Notebook on a minibinder for a Vibrio transglycosylase SLT domain protein

The most distinctive residue of this site is a tyrosine on a target loop, with a glycine just before it and a serine just after. Greasy helix residues and several arginines and lysines surround it, so a binder meets both oily surface and positive charge. The target is a transglycosylase SLT domain-containing protein from Vibrio; enzymes of this family typically cut the glycan strands of the bacterial cell wall. All the structures here, and every effect on binding, are computed by a prediction model; none is a laboratory measurement.

Target sequence: MFTDIPIDHDVSQQQIAYYQQIAASESKREPIARCILRASRILNVHPNYLYTISIAEGGRTGKYRQNADKTHDIGVMQINYETWAVELPRIGYSITPQYWAKVLKNTCTNVLVGGVIFKHRAKPAQDSLTAMANYHWYSMAENKAPHIRYKKRLVKIYDDLIKDQTDFINNGAEVNVRLRCKYAYCD

Starting minibinder, 65 residues: MISIAEVIIAIVDLFKGKGATEETLERLIEFVREKKEENSDSKKKKKEYESAIKELKKMKKEKKK

Modelled complex:
Amino acid sequence: MFTDIPIDHDVSQQQIAYYQQIAASESKREPIARCILRASRILNVHPNYLYTISIAEGGRTGKYRQNADKTHDIGVMQINYETWAVELPRIGYSITPQYWAKVLKNTCTNVLVGGVIFKHRAKPAQDSLTAMANYHWYSMAENKAPHIRYKKRLVKIYDDLIKDQTDFINNGAEVNVRLRCKYAYCD
Amino acid sequence: MISIAEVIIAIVDLFKGKGATEETLERLIEFVREKKEENSDSKKKKKEYESAIKELKKMKKEKKK
Repeated sequence: MFTDIPIDHDVSQQQIAYYQQIAASESKREPIARCILRASRILNVHPNYLYTISIAEGGRTGKYRQNADKTHDIGVMQINYETWAVELPRIGYSITPQYWAKVLKNTCTNVLVGGVIFKHRAKPAQDSLTAMANYHWYSMAENKAPHIRYKKRLVKIYDDLIKDQTDFINNGAEVNVRLRCKYAYCD
Repeated sequence: MISIAEVIIAIVDLFKGKGATEETLERLIEFVREKKEENSDSKKKKKEYESAIKELKKMKKEKKK
């Protein structure tokens, strides 16, 4: 009845250990990697996708950005409140106004809802890059400039992530616990 | 800091609707069982986790209709 993301990526114990090293370095107020591991386990979504998106979006718990159309992108995963307050119920998730306060102010709640959104928007994608890009540019044709720019940002982040994981797993290198800081706000 | 039980309740609330898959509910049940075992020294938390597992199993059973 339900399918995983079209690209079949099992999560190895070494990849879990990679994220556990990042989580150990994180503030208790902003436990992004820990929340990503939790969401990835519950939703059966590879943590590399959620972590890459979280960096590309550049959000943080309790904060929001106002868009040109006056809508608001909230929290770590930069969830558009006005869009998803309407769309989540339509796809079968009942969310109260009180729950949306948690989406803004609780890291793991934001990441979990972001993971639900990712999984929903990834359904038509035939590859992982398009699946990740659909998180932001679901309706926009792939040949439009904003879509292309977002994919390029994703590729840069994803390539850095894979290199860092490969160095840790295969070469015993220390995990770069500040990878996010290269691309986004970082405490 | 929000307690682990409060976080689990928030997760359960998200998946009460029709959008949650049987597979996702199974994974969530497993996650809550693990958290129950990690908190076995608190009778209050243990009961909260057991209640959440019971509710999730009910929701999973209804997916087969």

The tyrosine is Tyr93. In the starting model, the binder's Leu14 and Phe15, both on its first helix, pack against it, while the backbone of the loop residues Lys18 and Gly19 hydrogen-bonds to the target's Gly92. On the binder's second helix, Arg27, Leu28 and Phe31 lie over the target's Ile42, and Glu34 forms a salt bridge with the target's Arg41. This design is the first current lead.

Trial 1 makes the replacements A10I and R27E. The pair is predicted to bind much more weakly, and the current lead stays. In the lead, the backbone of the binder's Ala10 hydrogen-bonds to Tyr99, while the side chain of Arg27 hydrogen-bonds to Asn44 and to the backbone of Arg41. The model finds no reliable placement for the variant. Glutamate is shorter than arginine and may not replace its reach, but the two changes are not separated.

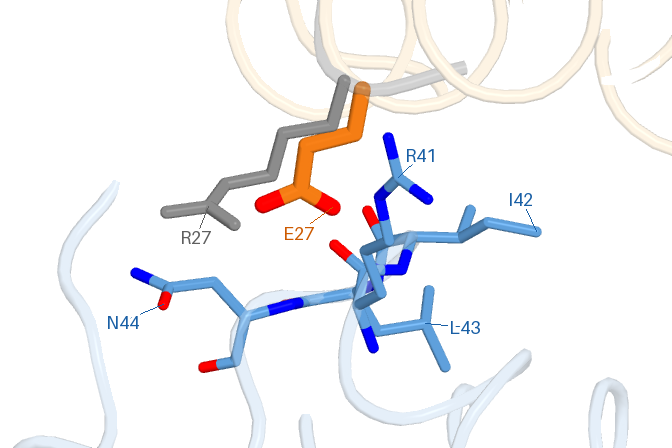
The R27E replacement laid onto the earlier design's pose, with the old side chain in gray, the new one in orange and the target's Arg41, Ile42, Leu43 and Asn44 in blue. The close-ups each come from a single predicted structure, whose polar contacts are dashed; a bond that most other predictions lack is treated as absent in the text.

Trial 2 makes the replacements A10K and K18Q. Binding is predicted to weaken, so the lead is unchanged. Ala10 is a small residue beside Tyr99, and Lys18 meets Gly92 through its backbone. With both changed, the interface is no longer modelled dependably. A likely reason is that a long, charged lysine suits the place of a small alanine poorly, especially near the target's own Lys102.

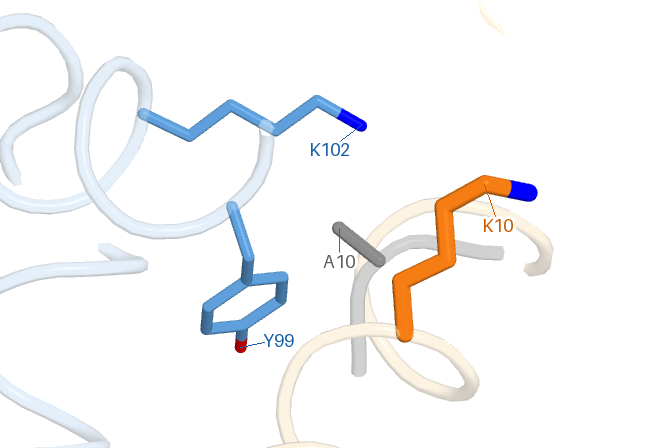
The A10K replacement laid onto the earlier design's pose, with the target's Tyr99 and Lys102.

Trial 3 makes the replacements I2D and L14M. Together they are expected to help, and both are carried forward in a new lead. Ile2, near the start of the binder, has only a marginal contact with Asn106; Asp2 forms a salt bridge with Lys102, as opposite charges would favor. Met14 keeps Tyr93 and Val113, gives up Tyr99 and Leu112, and gains a backbone hydrogen bond with Ser94. Val7 and Ile11 now reach Thr109, while Ile11 and Phe15 leave Ile42. Which replacement matters more is unknown.

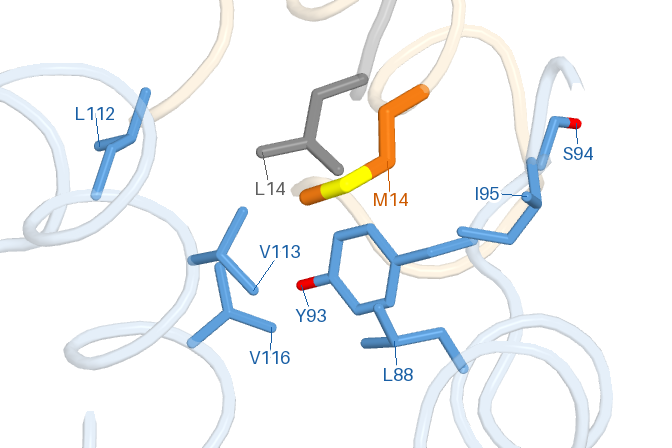
The L14M replacement with the target's Leu88, Tyr93, Ser94, Ile95, Leu112, Val113 and Val116.

Trial 4 makes the replacements D2L, D13I and G19N. The set is expected to hurt badly, and the lead stands. Asp2 holds the salt bridge with Lys102, Asp13 sits at the edge of Ser94 and Thr96, and the backbone of Gly19 hydrogen-bonds to Gly92 and Tyr93. None of these contacts can be trusted in the variant. Leucine has no charge to offer Lys102, which may be part of the loss.

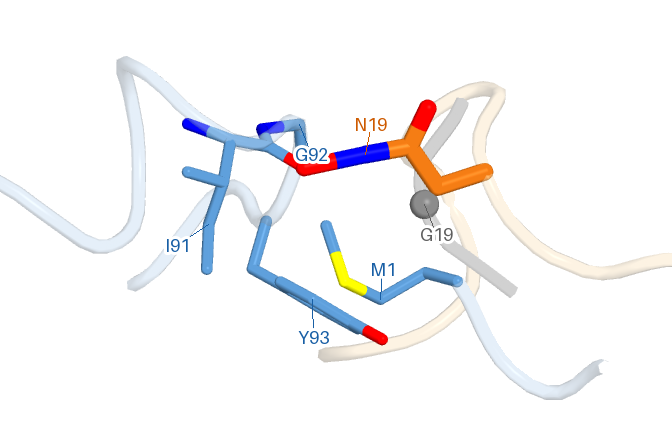
The G19N replacement with the target's Met1, Ile91, Gly92 and Tyr93.

Trial 5 makes the replacements M14F and F15W. The double change is predicted to bind far more weakly, and the lead is kept. Met14 packs on Tyr93 and Val113; its neighbor Phe15 covers Leu43, Tyr93, Leu112 and Val116. Both new side chains are bulkier than the old ones, so crowding is a plausible cause, though the prediction gives no dependable pose in which to see it.

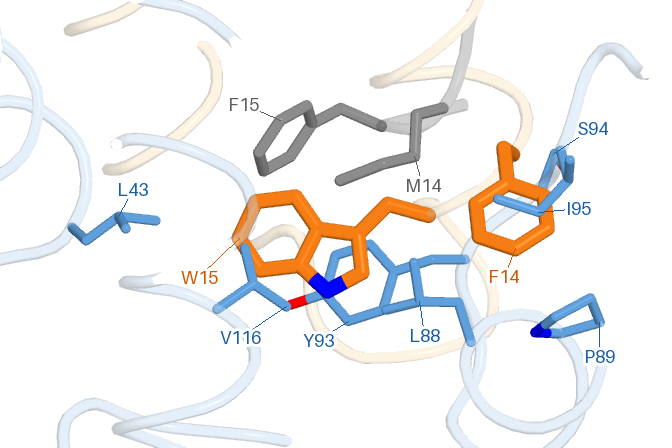
The M14F and F15W replacements laid onto the earlier design's pose, with the target's Leu43, Leu88, Pro89, Tyr93, Ser94, Ile95 and Val116.

Trial 6 makes the replacements I11R, M14A, F15M and G19P. A large loss of binding is predicted, and nothing is carried forward. Three of these positions supply greasy contacts on the first helix, Ile11 doing so against Thr109 and Leu112, and the fourth is the loop glycine beside Gly92 and Tyr93. The arginine probably brings charge into an oily patch, but four simultaneous changes leave the blame shared.

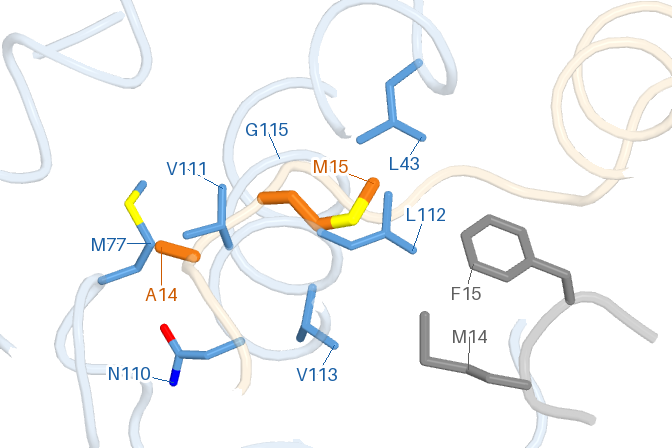
The F15M and M14A replacements laid onto the earlier design's pose, with the target's Leu43, Met77, Asn110, Val111, Leu112, Val113 and Gly115.

Trial 7 makes the replacements I11L and K63A. They are expected neither to help nor to hurt, and the lead remains. Leu11 keeps the contacts of Ile11 with Thr109 and Leu112, as befits two greasy side chains of equal size. Residue 63, on the third helix, has no steady target contact either way. Elsewhere, Met14 gains Ile95 and Glu38 gains a salt bridge with Arg34, while Val7 loses Asn106 and Gly19 loses its bond to Gly92.

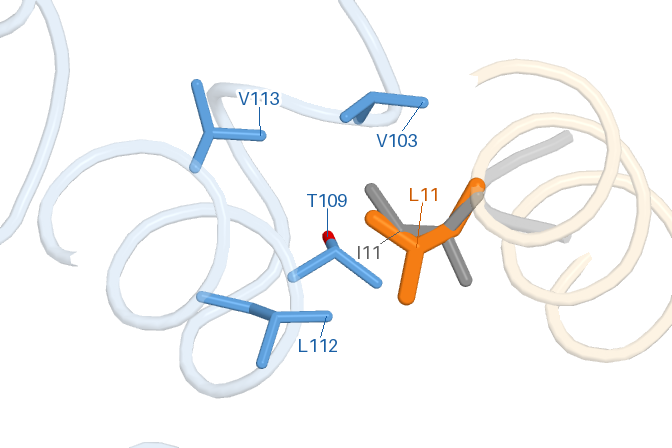
The I11L replacement with the target's Val103, Thr109, Leu112 and Val113.

Trial 8 makes the replacements V7A and E34L. This variant is predicted to bind more tightly and becomes the new lead with both changes. The contacts do not explain why: Ala7 keeps Lys102 and Asn106 but gives up Val103 and Thr109, and Leu34 has no steady partner where Glu34 made a salt bridge with Arg38.

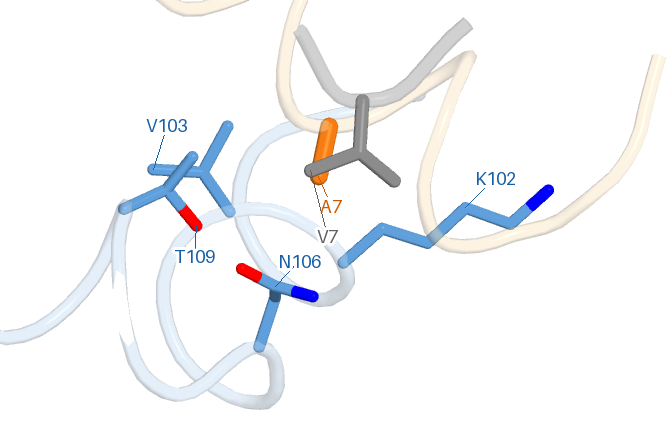
The V7A replacement with the target's Lys102, Val103, Asn106 and Thr109.

Trial 9 makes the replacements M14L and G19N. Binding is expected to suffer greatly, and the lead is retained. Leu14 keeps Tyr93 and the backbone bond with Ser94 but loses its packing on Leu88, Val113 and Val116. Asn19 loses the backbone bonds that Gly19 makes to Gly92 and Tyr93. Leucine's shorter side chain may explain some lost packing, but the loop change could matter as much.

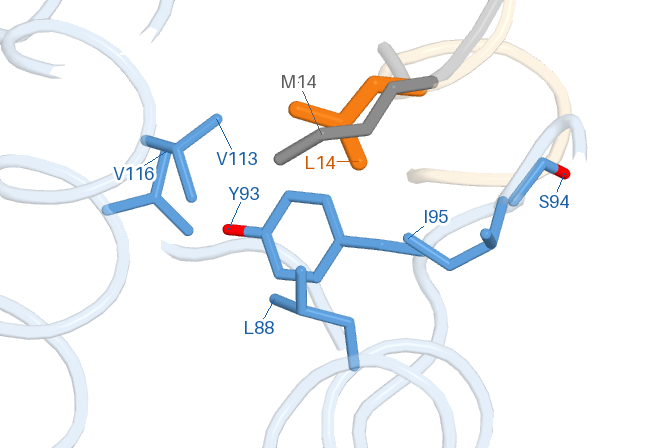
The M14L replacement with the target's Leu88, Tyr93, Ser94, Ile95, Val113 and Val116.

Trial 10 makes the replacements A7F, I11W, M14Y and G19I. The combination is predicted to weaken binding severely, and the lead holds. Ala7 lies on Lys102 and Asn106, Ile11 on Thr109 and Leu112, and Met14 among Leu88, Tyr93, Val113 and Val116. Every replacement is larger than the residue it displaces, so overcrowding is a reasonable suspicion, but no trustworthy interface emerges.

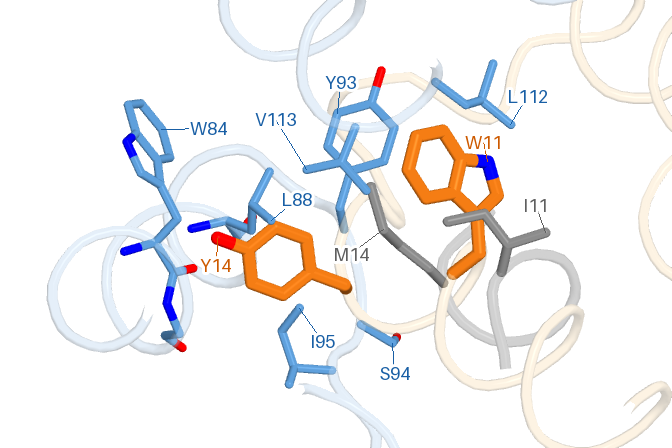
The M14Y and I11W replacements laid onto the earlier design's pose, with the target's Trp84, Ala85, Leu88, Tyr93, Ser94, Ile95, Leu112 and Val113.

Trial 11 makes the replacements K18A, K35M and K54E. The trio is expected to help, and all three enter the new lead. Lys35, on the second helix, sits near Arg34 and Arg38, and like charges repel; Met35 instead packs on Cys108. Ala18 rests against Tyr93, although the backbone bond with Gly92 is lost. Residue 54 has no steady target contact before or after. Relief of repulsion at position 35 is a likely contributor, not an isolated one.

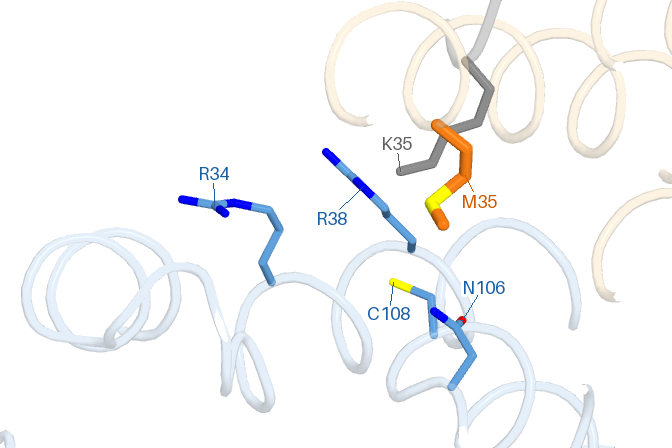
The K35M replacement with the target's Arg34, Arg38, Asn106 and Cys108.

Trial 12 makes the replacements A10G, D13N, N39H and K63A. Tighter binding is predicted, and the new lead carries all four. Asn13 gains a hydrogen bond to Thr96, a suitable match of polar groups. Gly10 gives up most of alanine's packing on Tyr99, but nearby Ile9 takes up that contact and Ile11 reaches Val103. Positions 39 and 63 have no steady target contact.

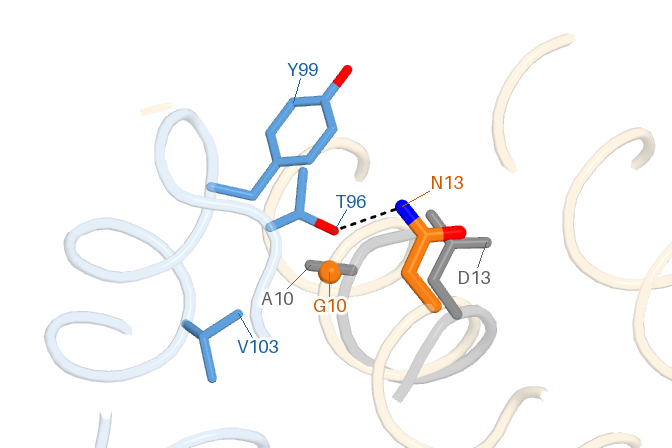
The A10G and D13N replacements with the target's Thr96, Tyr99 and Val103.

Trial 13 makes the replacements K45S and S51Q. Predicted binding is essentially unchanged, so the lead stays. Both residues are on the third helix, and neither steadily touches the target before or after, which fits the flat result.

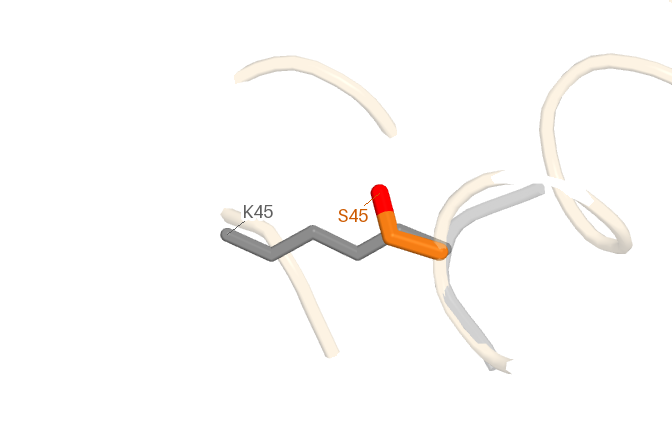
The K45S replacement, with no target residue close enough to be drawn.

Trial 14 makes the replacements R33E, L34E and K36M. No real change in binding is expected, and the lead is not replaced. Leu34 packs on Arg38, whereas Glu34 forms a salt bridge with it; the two may roughly balance. Positions 33 and 36 lack steady contacts, and Glu30 loses its packing on Arg41.

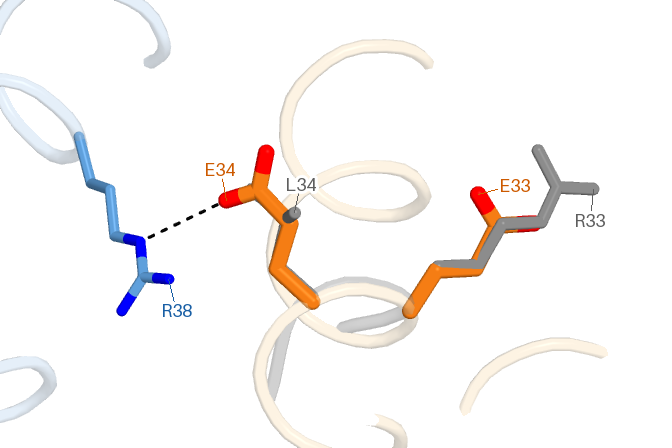
The L34E and R33E replacements with the target's Arg38.

Trial 15 makes the replacements L25Y and Y49F. The computed effect is again neutral, and the lead continues. Position 25 on the second helix and position 49 on the third have no steady target contact with either side chain, so little change is unsurprising.

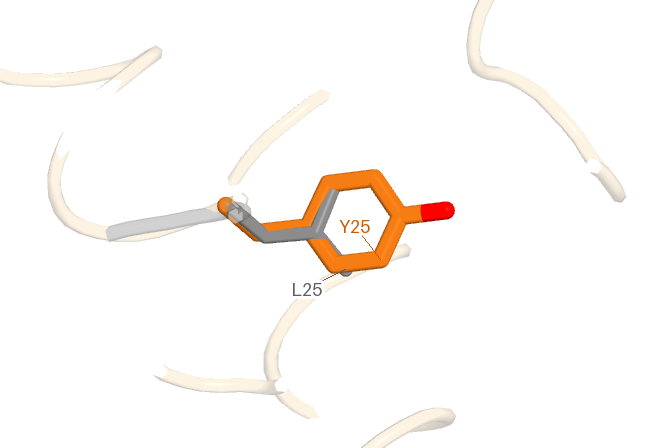
The L25Y replacement, with no target residue close enough to be drawn.

Trial 16 makes the replacements F15K and L34R. Binding is predicted to be much weaker, and the lead is untouched. Phe15 packs on Tyr93 and Leu34 on Arg38; the variant has no dependable pose. Lysine lacks the aromatic ring of Phe15, and Arg34 would bring positive charge to Arg38, so either change could contribute.

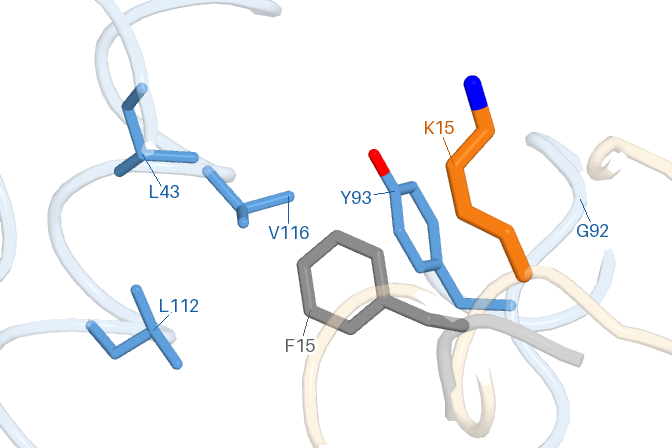
The F15K replacement with the target's Leu43, Gly92, Tyr93, Leu112 and Val116.

The best design overall is the lead from trial 12, predicted to bind far more tightly than the start. It carries I2D, V7A, A10G, D13N, L14M, K18A, E34L, K35M, N39H, K54E and K63A.

Final sequence: MDSIAEAIIGIVNMFKGAGATEETLERLIEFVRLMKEEHSDSKKKKKEYESAIEELKKMKKEAKK

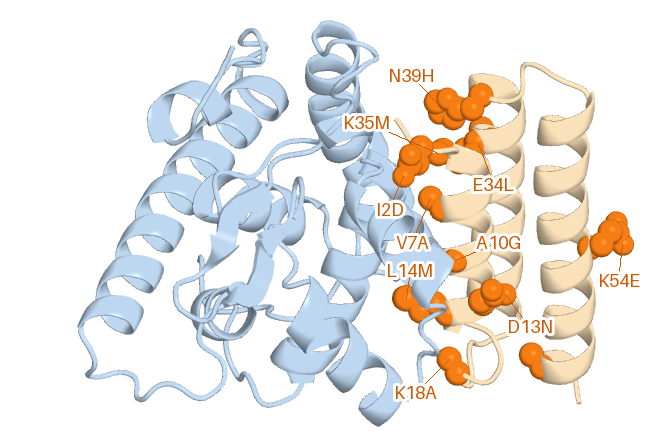
The whole final complex, with the target in pale blue, the binder in pale orange and the side chains that differ from the start as orange spheres.

The predictions favor a binder whose first helix is greasy where it meets Tyr93 and the target helix bearing Leu112, Val113 and Val116. Position 14 does best as methionine and position 15 as phenylalanine; every other choice tried there after trial 3 came in a losing set, though always with company. Position 11 accepts isoleucine or leucine, while arginine and tryptophan appear only in losing sets. Positions 7 and 10 seem to want small residues, and position 13 a polar asparagine for Thr96. Gly19 is best left alone, since asparagine, proline and isoleucine all appear in sets that lose badly. Around the target's positive charges, acids are useful: in the final model, Glu6 pairs with Lys102, Glu30 with Arg41 and Glu38 with Arg38. Arg27 is an exception worth keeping, since it hydrogen-bonds to the backbone of Arg41. Position 34 tolerates leucine or glutamate, and position 35 favors methionine over lysine. What to avoid is added positive charge near Arg34, Arg38 and Lys102, and oversized side chains on the first helix. These lessons keep their doubt, because no replacement was tried alone.